# Editing a minibinder against an Actinomycetes carrier domain

The target is a carrier domain-containing protein from Actinomycetes.

Target sequence: MYEWLHKTLVTRLNLPQGGITPQATPEEAGLDSLAVTELVMVLKDELGVTVDEDELYELRTIGDIAAFLEARSGSGARGEPVVR

Starting binder: SEEEMREALELYAKRLRSFFRLVYDFVPEEYRDEADRIYDEGVEELEAVFDRFRREGGDVDDLVEELDRVLQEYGDRLRELLLESQRAAEEEAQ

Predicted complex (target, then binder):
């Protein structure tokens, strides 16, 4: 997920790649409100993932966003054993 | 240099166009004329800022700041249009 996110921020959102690392804050990566809105639309269009902008604003780093998207994509939800 | 200034113009125009395309495809047809108008005005303003700096010989860093301001202003107008279309759709669902 992180590799896809990095590529998308650089190639589709045209953000400077030098500021984008897993430890970067959204501000350090240049992920302003315009970019956040754009990312939400790209996620829906390309991955079928629905995310609210407010959910992204709660995350502290680009790596945290990638982990959040990985979980929301549903790919990791299965296989839980059961829990409890 | 003029080359650097032209590269900056192209980068900011590309960002505005990318966002415009996403908004345009997402909103209902009744919002598309307004999206077009916002985009056209944004492109005109980006070009006007570039032409002024080219004529006056301004600093590239100052040009970049002005292009970013234009991008954020017109991008915000497109974003508000998107949000308006979403609220209207939610009201019709009730």

All structures and changes in binding described here are computed predictions, and none has been checked by measurement.

## F26M/R79V

What do methionine and valine do here? The binder's F26 rests on target M41, while its R79 touches target T37 and forms a salt bridge with E53.

The pair scores below the starting design, our baseline, and has no reliable pose. Valine cannot make that salt bridge, though either edit could be responsible.

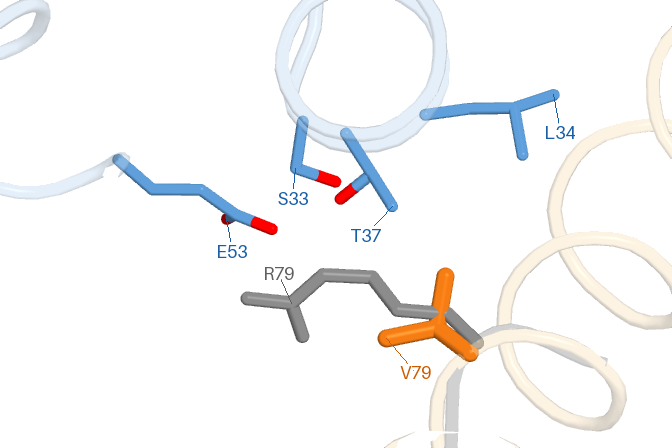
R79V overlaid on the baseline pose near T37 and E53, with the old side chain gray, the new one orange and the target's residues blue. Throughout, dashed lines are the polar contacts of just the one model drawn; the text counts only contacts that most of the models share.

## R15Y/F26R/D76E

Can the binder's arginine move elsewhere? R15 pairs with target D32, F26 meets target M41, and D76 grazes target S33.

This variant falls below the baseline, and its placement is uncertain. Losing a charge pair and putting a charge beside methionine are both plausible costs.

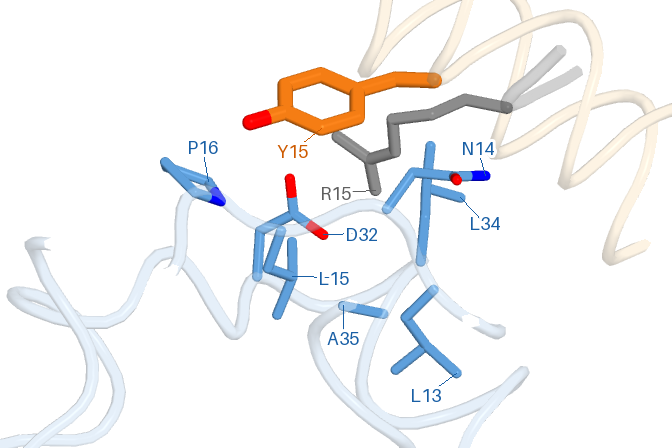
R15Y near target N14, L15 and D32.

## R15L/F26I/D76A

How do nonpolar side chains fare at the same positions? They replace the binder's contacts with target D32, M41 and, faintly, S33.

The score is again below the baseline, without a dependable pose. Both triple edits remove R15's salt bridge, but neither tests it alone.

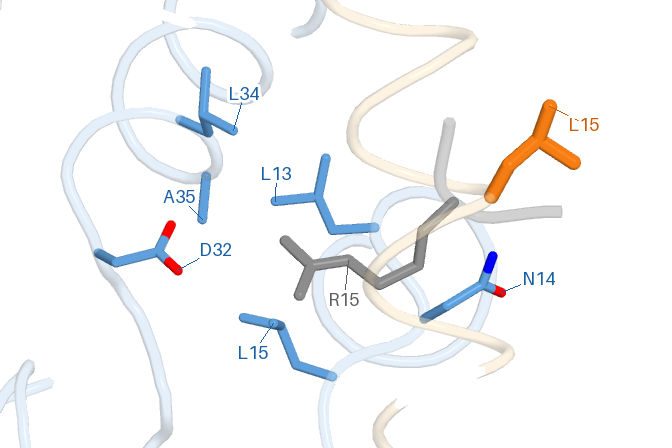
R15L near target L15 and D32.

## L22A

What happens when binder L22, which lies against target E38 and M41, shrinks to alanine?

It scores above the baseline and is carried forward. A22 still touches M41 but leaves E38, and binder R79 gains a hydrogen bond to target S33. Leucine may have been crowding the charged glutamate.

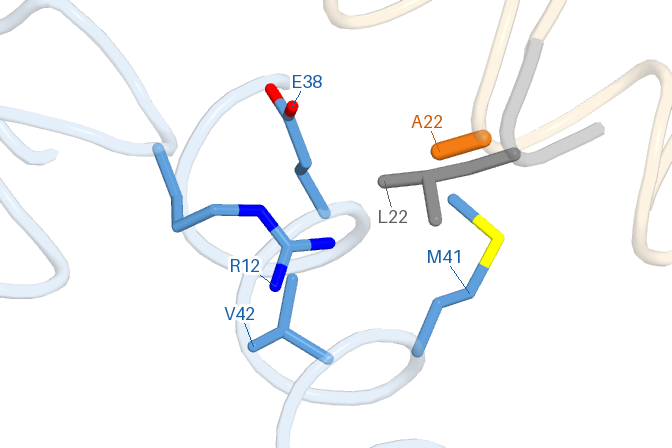
L22A near target E38 and M41.

## Q72H

Can histidine stand in for binder Q72, which hydrogen-bonds to target D32?

The two score about level, so the baseline stays. H72 keeps the bond and lays its ring against target D32 and L34, while binder R79 loses its bond to S33. These changes may cancel out.

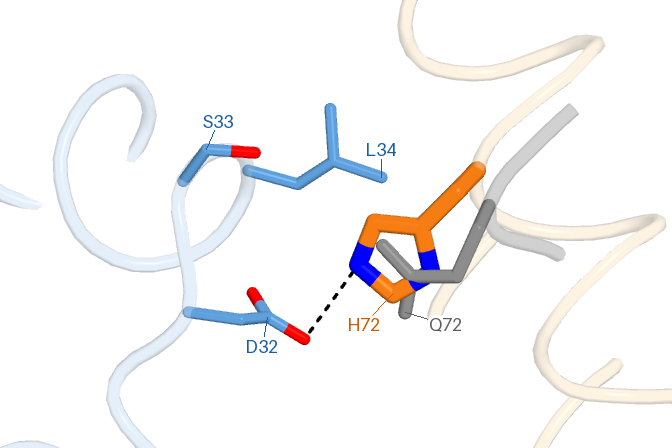
Q72H near target D32, S33 and L34.

## Q72A

And what if alanine replaces that same partner of target D32?

This edit lands below the baseline. A72 makes no lasting contact, and binder R79 again lets go of target S33. Since histidine loses that bond too without penalty, the missing bond to D32 is the likelier cause.

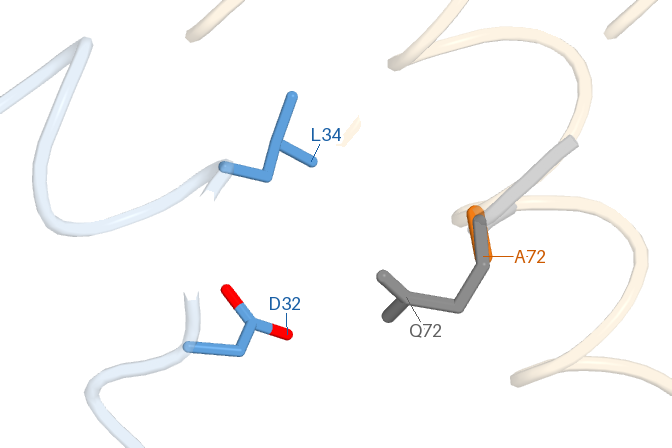
Q72A near target D32 and L34.

## S18A/F19I

How do smaller side chains do mid-helix? Binder S18 hydrogen-bonds to target E38 and the backbone of R12, and binder F19 covers target L34, T37 and E38.

The result is far below the baseline, with no trustworthy pose. A hydroxyl and a broad ring disappear together, so their shares cannot be separated.

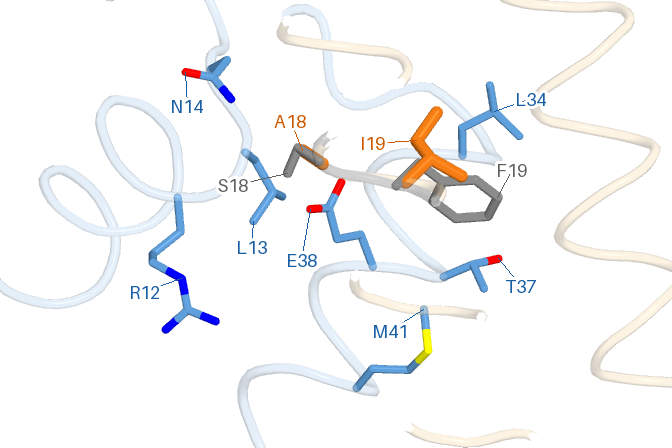
S18A/F19I overlaid on the baseline pose near target R12, L34, T37 and E38.

## S18K

Could lysine take over binder S18's bonds to target E38 and the R12 backbone?

It scores far below the baseline, and the model cannot place the binder with confidence. Although its charge complements E38, lysine is probably too long for a spot that suits a small hydroxyl.

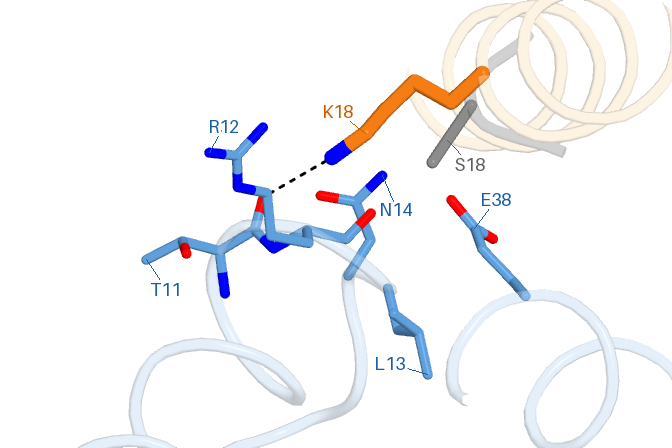
S18K near target R12 and E38.

## K14Q/F19R/D76V

What follows from changing one central and two marginal contacts? Binder F19 sits on target L34, T37 and E38, K14 brushes target N14, and D76 skims target S33 and L34.

The score drops far below the baseline, and no convincing pose emerges. Losing F19's ring is a suspect, as with F19I, but neither substitution is tested alone.

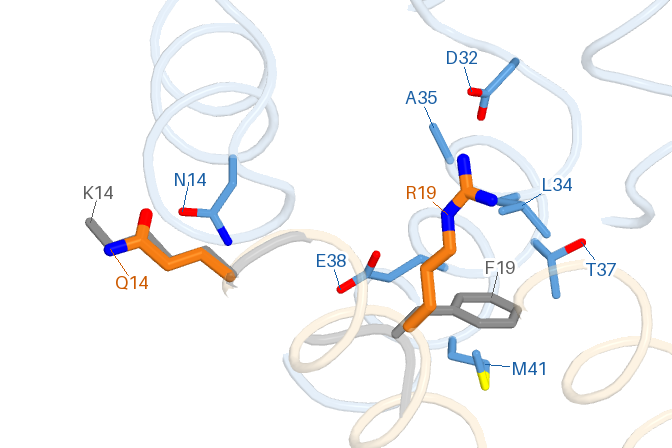
F19R/K14Q overlaid on the baseline pose near target N14, L34, T37 and E38.

## K14R

Does it matter which positive residue sits at binder position 14, where lysine just reaches target N14?

Arginine scores on a par with the baseline and is not adopted. Its contact is equally faint, which may explain the tie, although binder R79 loses its bond to target S33.

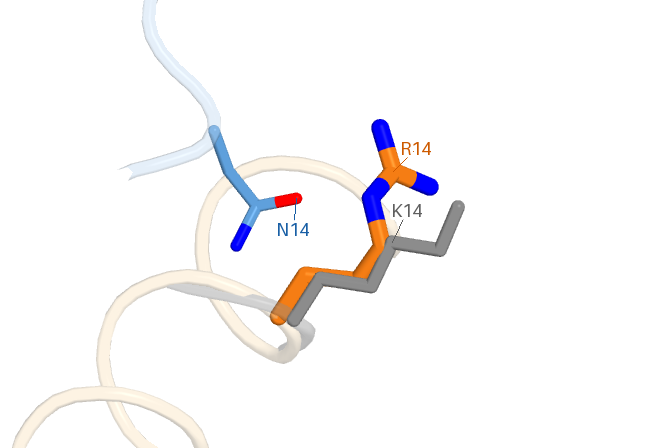
K14R near target N14.

## L11Q

How does glutamine compare with binder L11, which only grazes target N14?

L11Q comes in above the baseline and replaces it. Q11 hydrogen-bonds to the backbone of N14, while binder S18 gives up its bond to the target's R12 backbone. An amide likely suits this loop because it can engage backbone groups that leucine cannot.

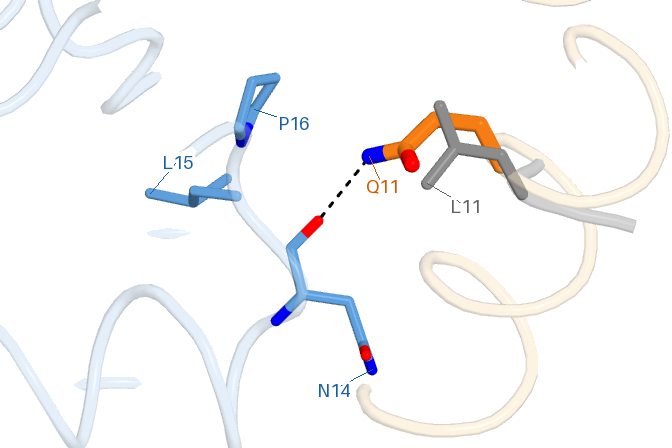
L11Q near target N14, L15 and P16.

## E3R/Q72H

What does a charge reversal do alongside histidine? Binder E3 has no regular target contact, and Q72 bonds to target D32.

The score is essentially unchanged, and neither edit is kept. R3 stays clear of the target, while H72 again holds D32 and touches L34.

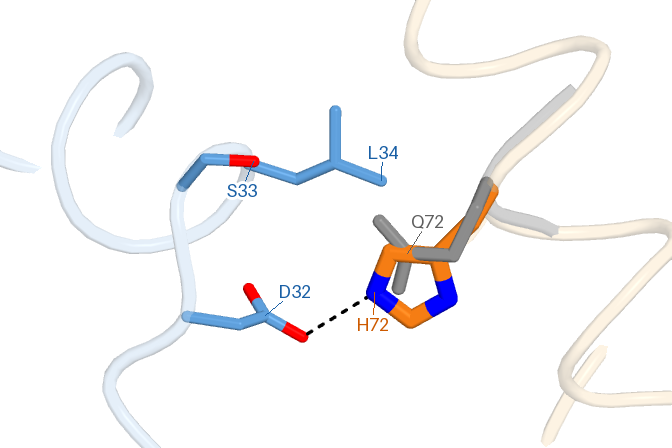
Q72H near target D32, S33 and L34.

## F26H/Q72H

How do two histidines fare? Binder F26 leans on target M41, and Q72 bonds to target D32.

Together they score above the baseline, and both are kept. H26 retains M41 and adds a hydrogen bond to target D45, while H72 holds D32 and touches L34. Binder R79 shifts from target S33 to L34 and a salt bridge with E53, and binder F19 loses contact with M41.

Since Q72H made little difference earlier, H26's polar ring is the likelier contributor, though it is never tested alone.

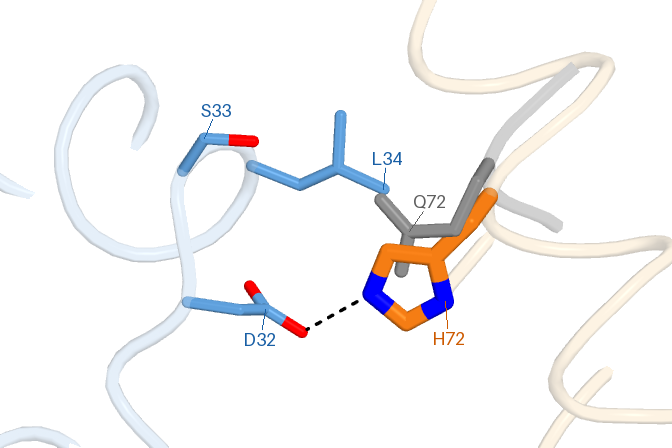
Q72H near target D32, S33 and L34.

## D25G/R79K

What comes of glycine at one site and lysine at another? Binder D25 has no steady partner, while R79 touches target L34, hydrogen-bonds to T37 and pairs with E53.

This pair scores above the baseline and takes its place. K79 keeps the T37 and E53 interactions, and G25 stays off the target. Binder F19 regains target M41 and H26 settles against D45, but H72 lies less closely on target D32 and binder D68 nears that like charge. The contacts do not show which edit helps.

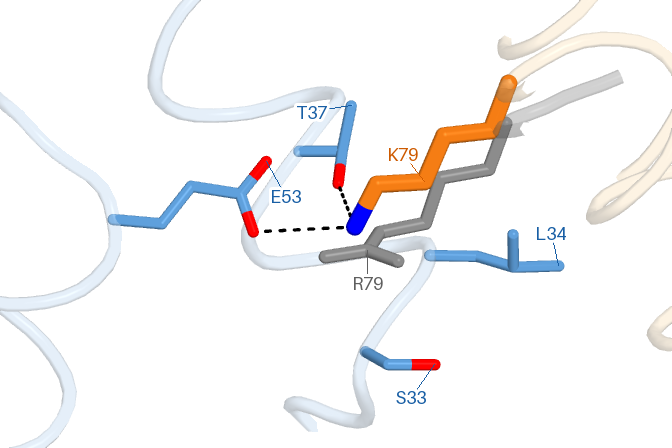
R79K near target L34, T37 and E53.

## E2D/E7A/L9Y

Do edits away from the interface register? Binder E2, E7 and L9 have no consistent target contact.

The trio scores above the baseline and is carried forward. The new residues make no steady contact either, so the interface offers no explanation.

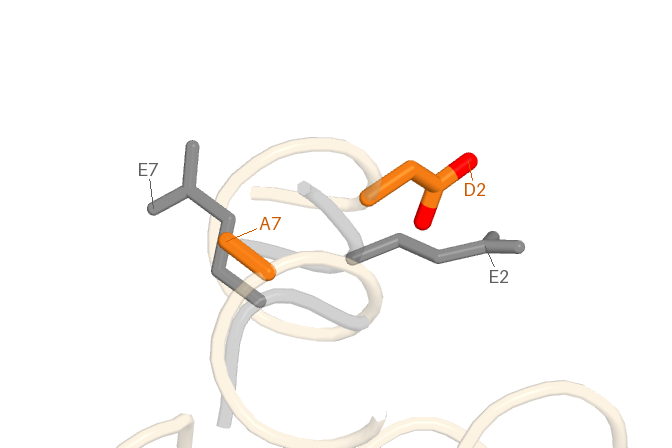
E2D/E7A, with no target residue close enough to draw.

## K79I

Can a hydrophobic residue replace binder K79, which hydrogen-bonds to target T37 and pairs with E53?

Isoleucine scores below the baseline. It touches target L34 and T37 but loses both polar interactions, and binder H72 slips off L34. Nonpolar contact apparently cannot make up for a positive group that reaches E53.

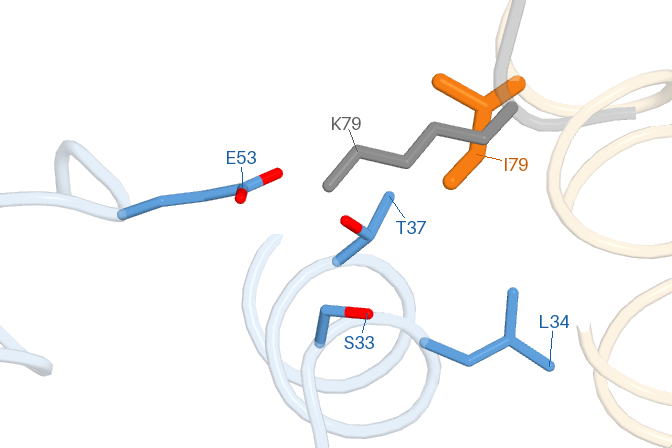
K79I near target L34, T37 and E53.

## K14Y/R15Q/H26I

What if three polar contacts change at once? Binder K14 touches target N14 and bonds to it through the backbone. R15 lies along target N14 and L15 and pairs with D32, while H26 meets target M41 and K44 and bonds to D45.

The variant ends up far below the baseline. Y14 still touches N14, Q15 only skims the loop, I26 keeps just M41, and binder L82 loses M41. Releasing both D32's salt bridge and D45's hydrogen bond probably contributes.

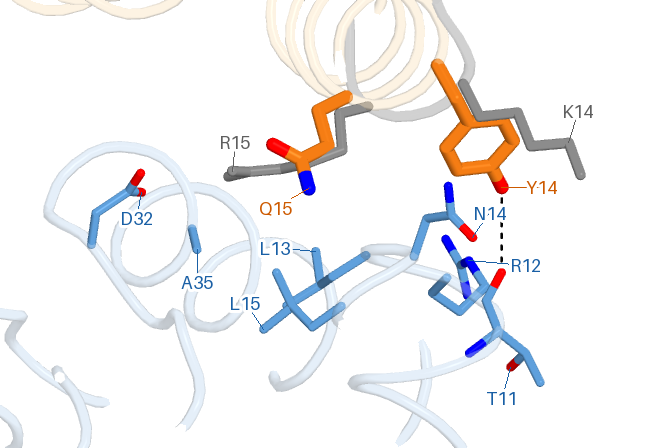
R15Q/K14Y near target L13, N14, L15 and D32.

## K14A/K79F

How does the binder respond to replacing two lysines? K14 contacts target N14, and K79 links target T37 and E53.

Its score sits far below the baseline. A14 preserves the N14 contacts, including the backbone bond, whereas F79 merely touches T37 and binder H72 loses target L34. This echoes K79I, although K14A may add to the drop.

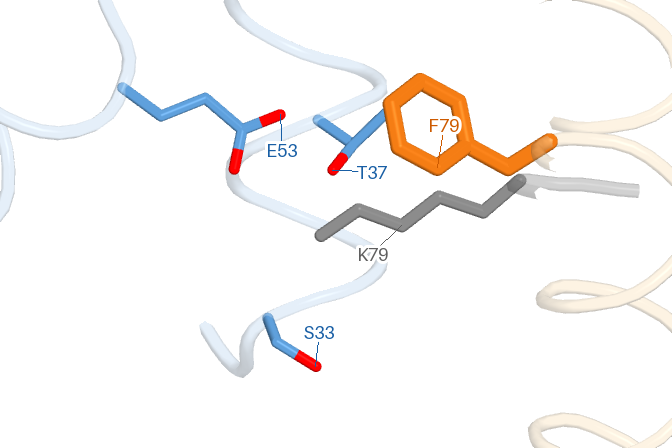
K79F near target S33, T37 and E53.

## The best design and what this target wants

The best design carries E2D/E7A/L9Y/L11Q/L22A/D25G/F26H/Q72H/R79K. It scores far above the start, with a confidently predicted interface.

Final binder: SDEEMRAAYEQYAKRLRSFFRAVYGHVPEEYRDEADRIYDEGVEELEAVFDRFRREGGDVDDLVEELDRVLHEYGDRLKELLLESQRAAEEEAQ

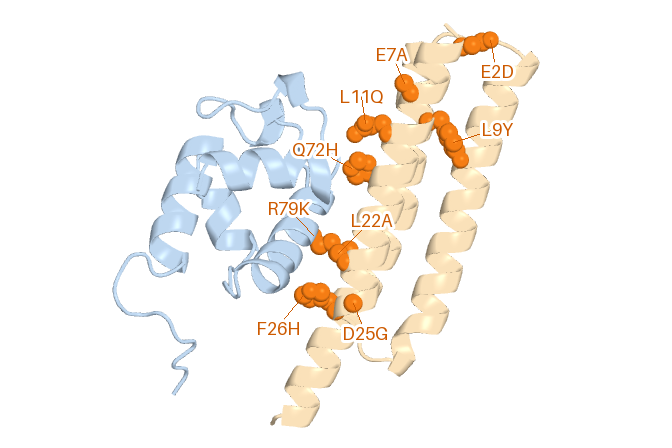
The final complex, with the target pale blue, the binder pale orange and side chains that differ from the start as orange spheres.

The predictions favor a nonpolar center over target L34 and M41, supplied by binder F19, A22, V23, L71 and L82. Position 22 does better small, and position 19 probably needs its ring.

Around that center, they favor polar partners for the target's acids: R15 for D32, a compact S18 for E38, histidine at 26 for D45, glutamine or histidine at 72 for D32, and lysine or arginine at 79 for E53. Glutamine at 11 adds a bond to the target's N14 backbone. Support for R15, F19 and H26 comes only from combined edits.

The modelled results argue against lysine at 18, alanine at 72 and hydrophobic residues at 79, and more tentatively against giving up R15's charge or F19's ring.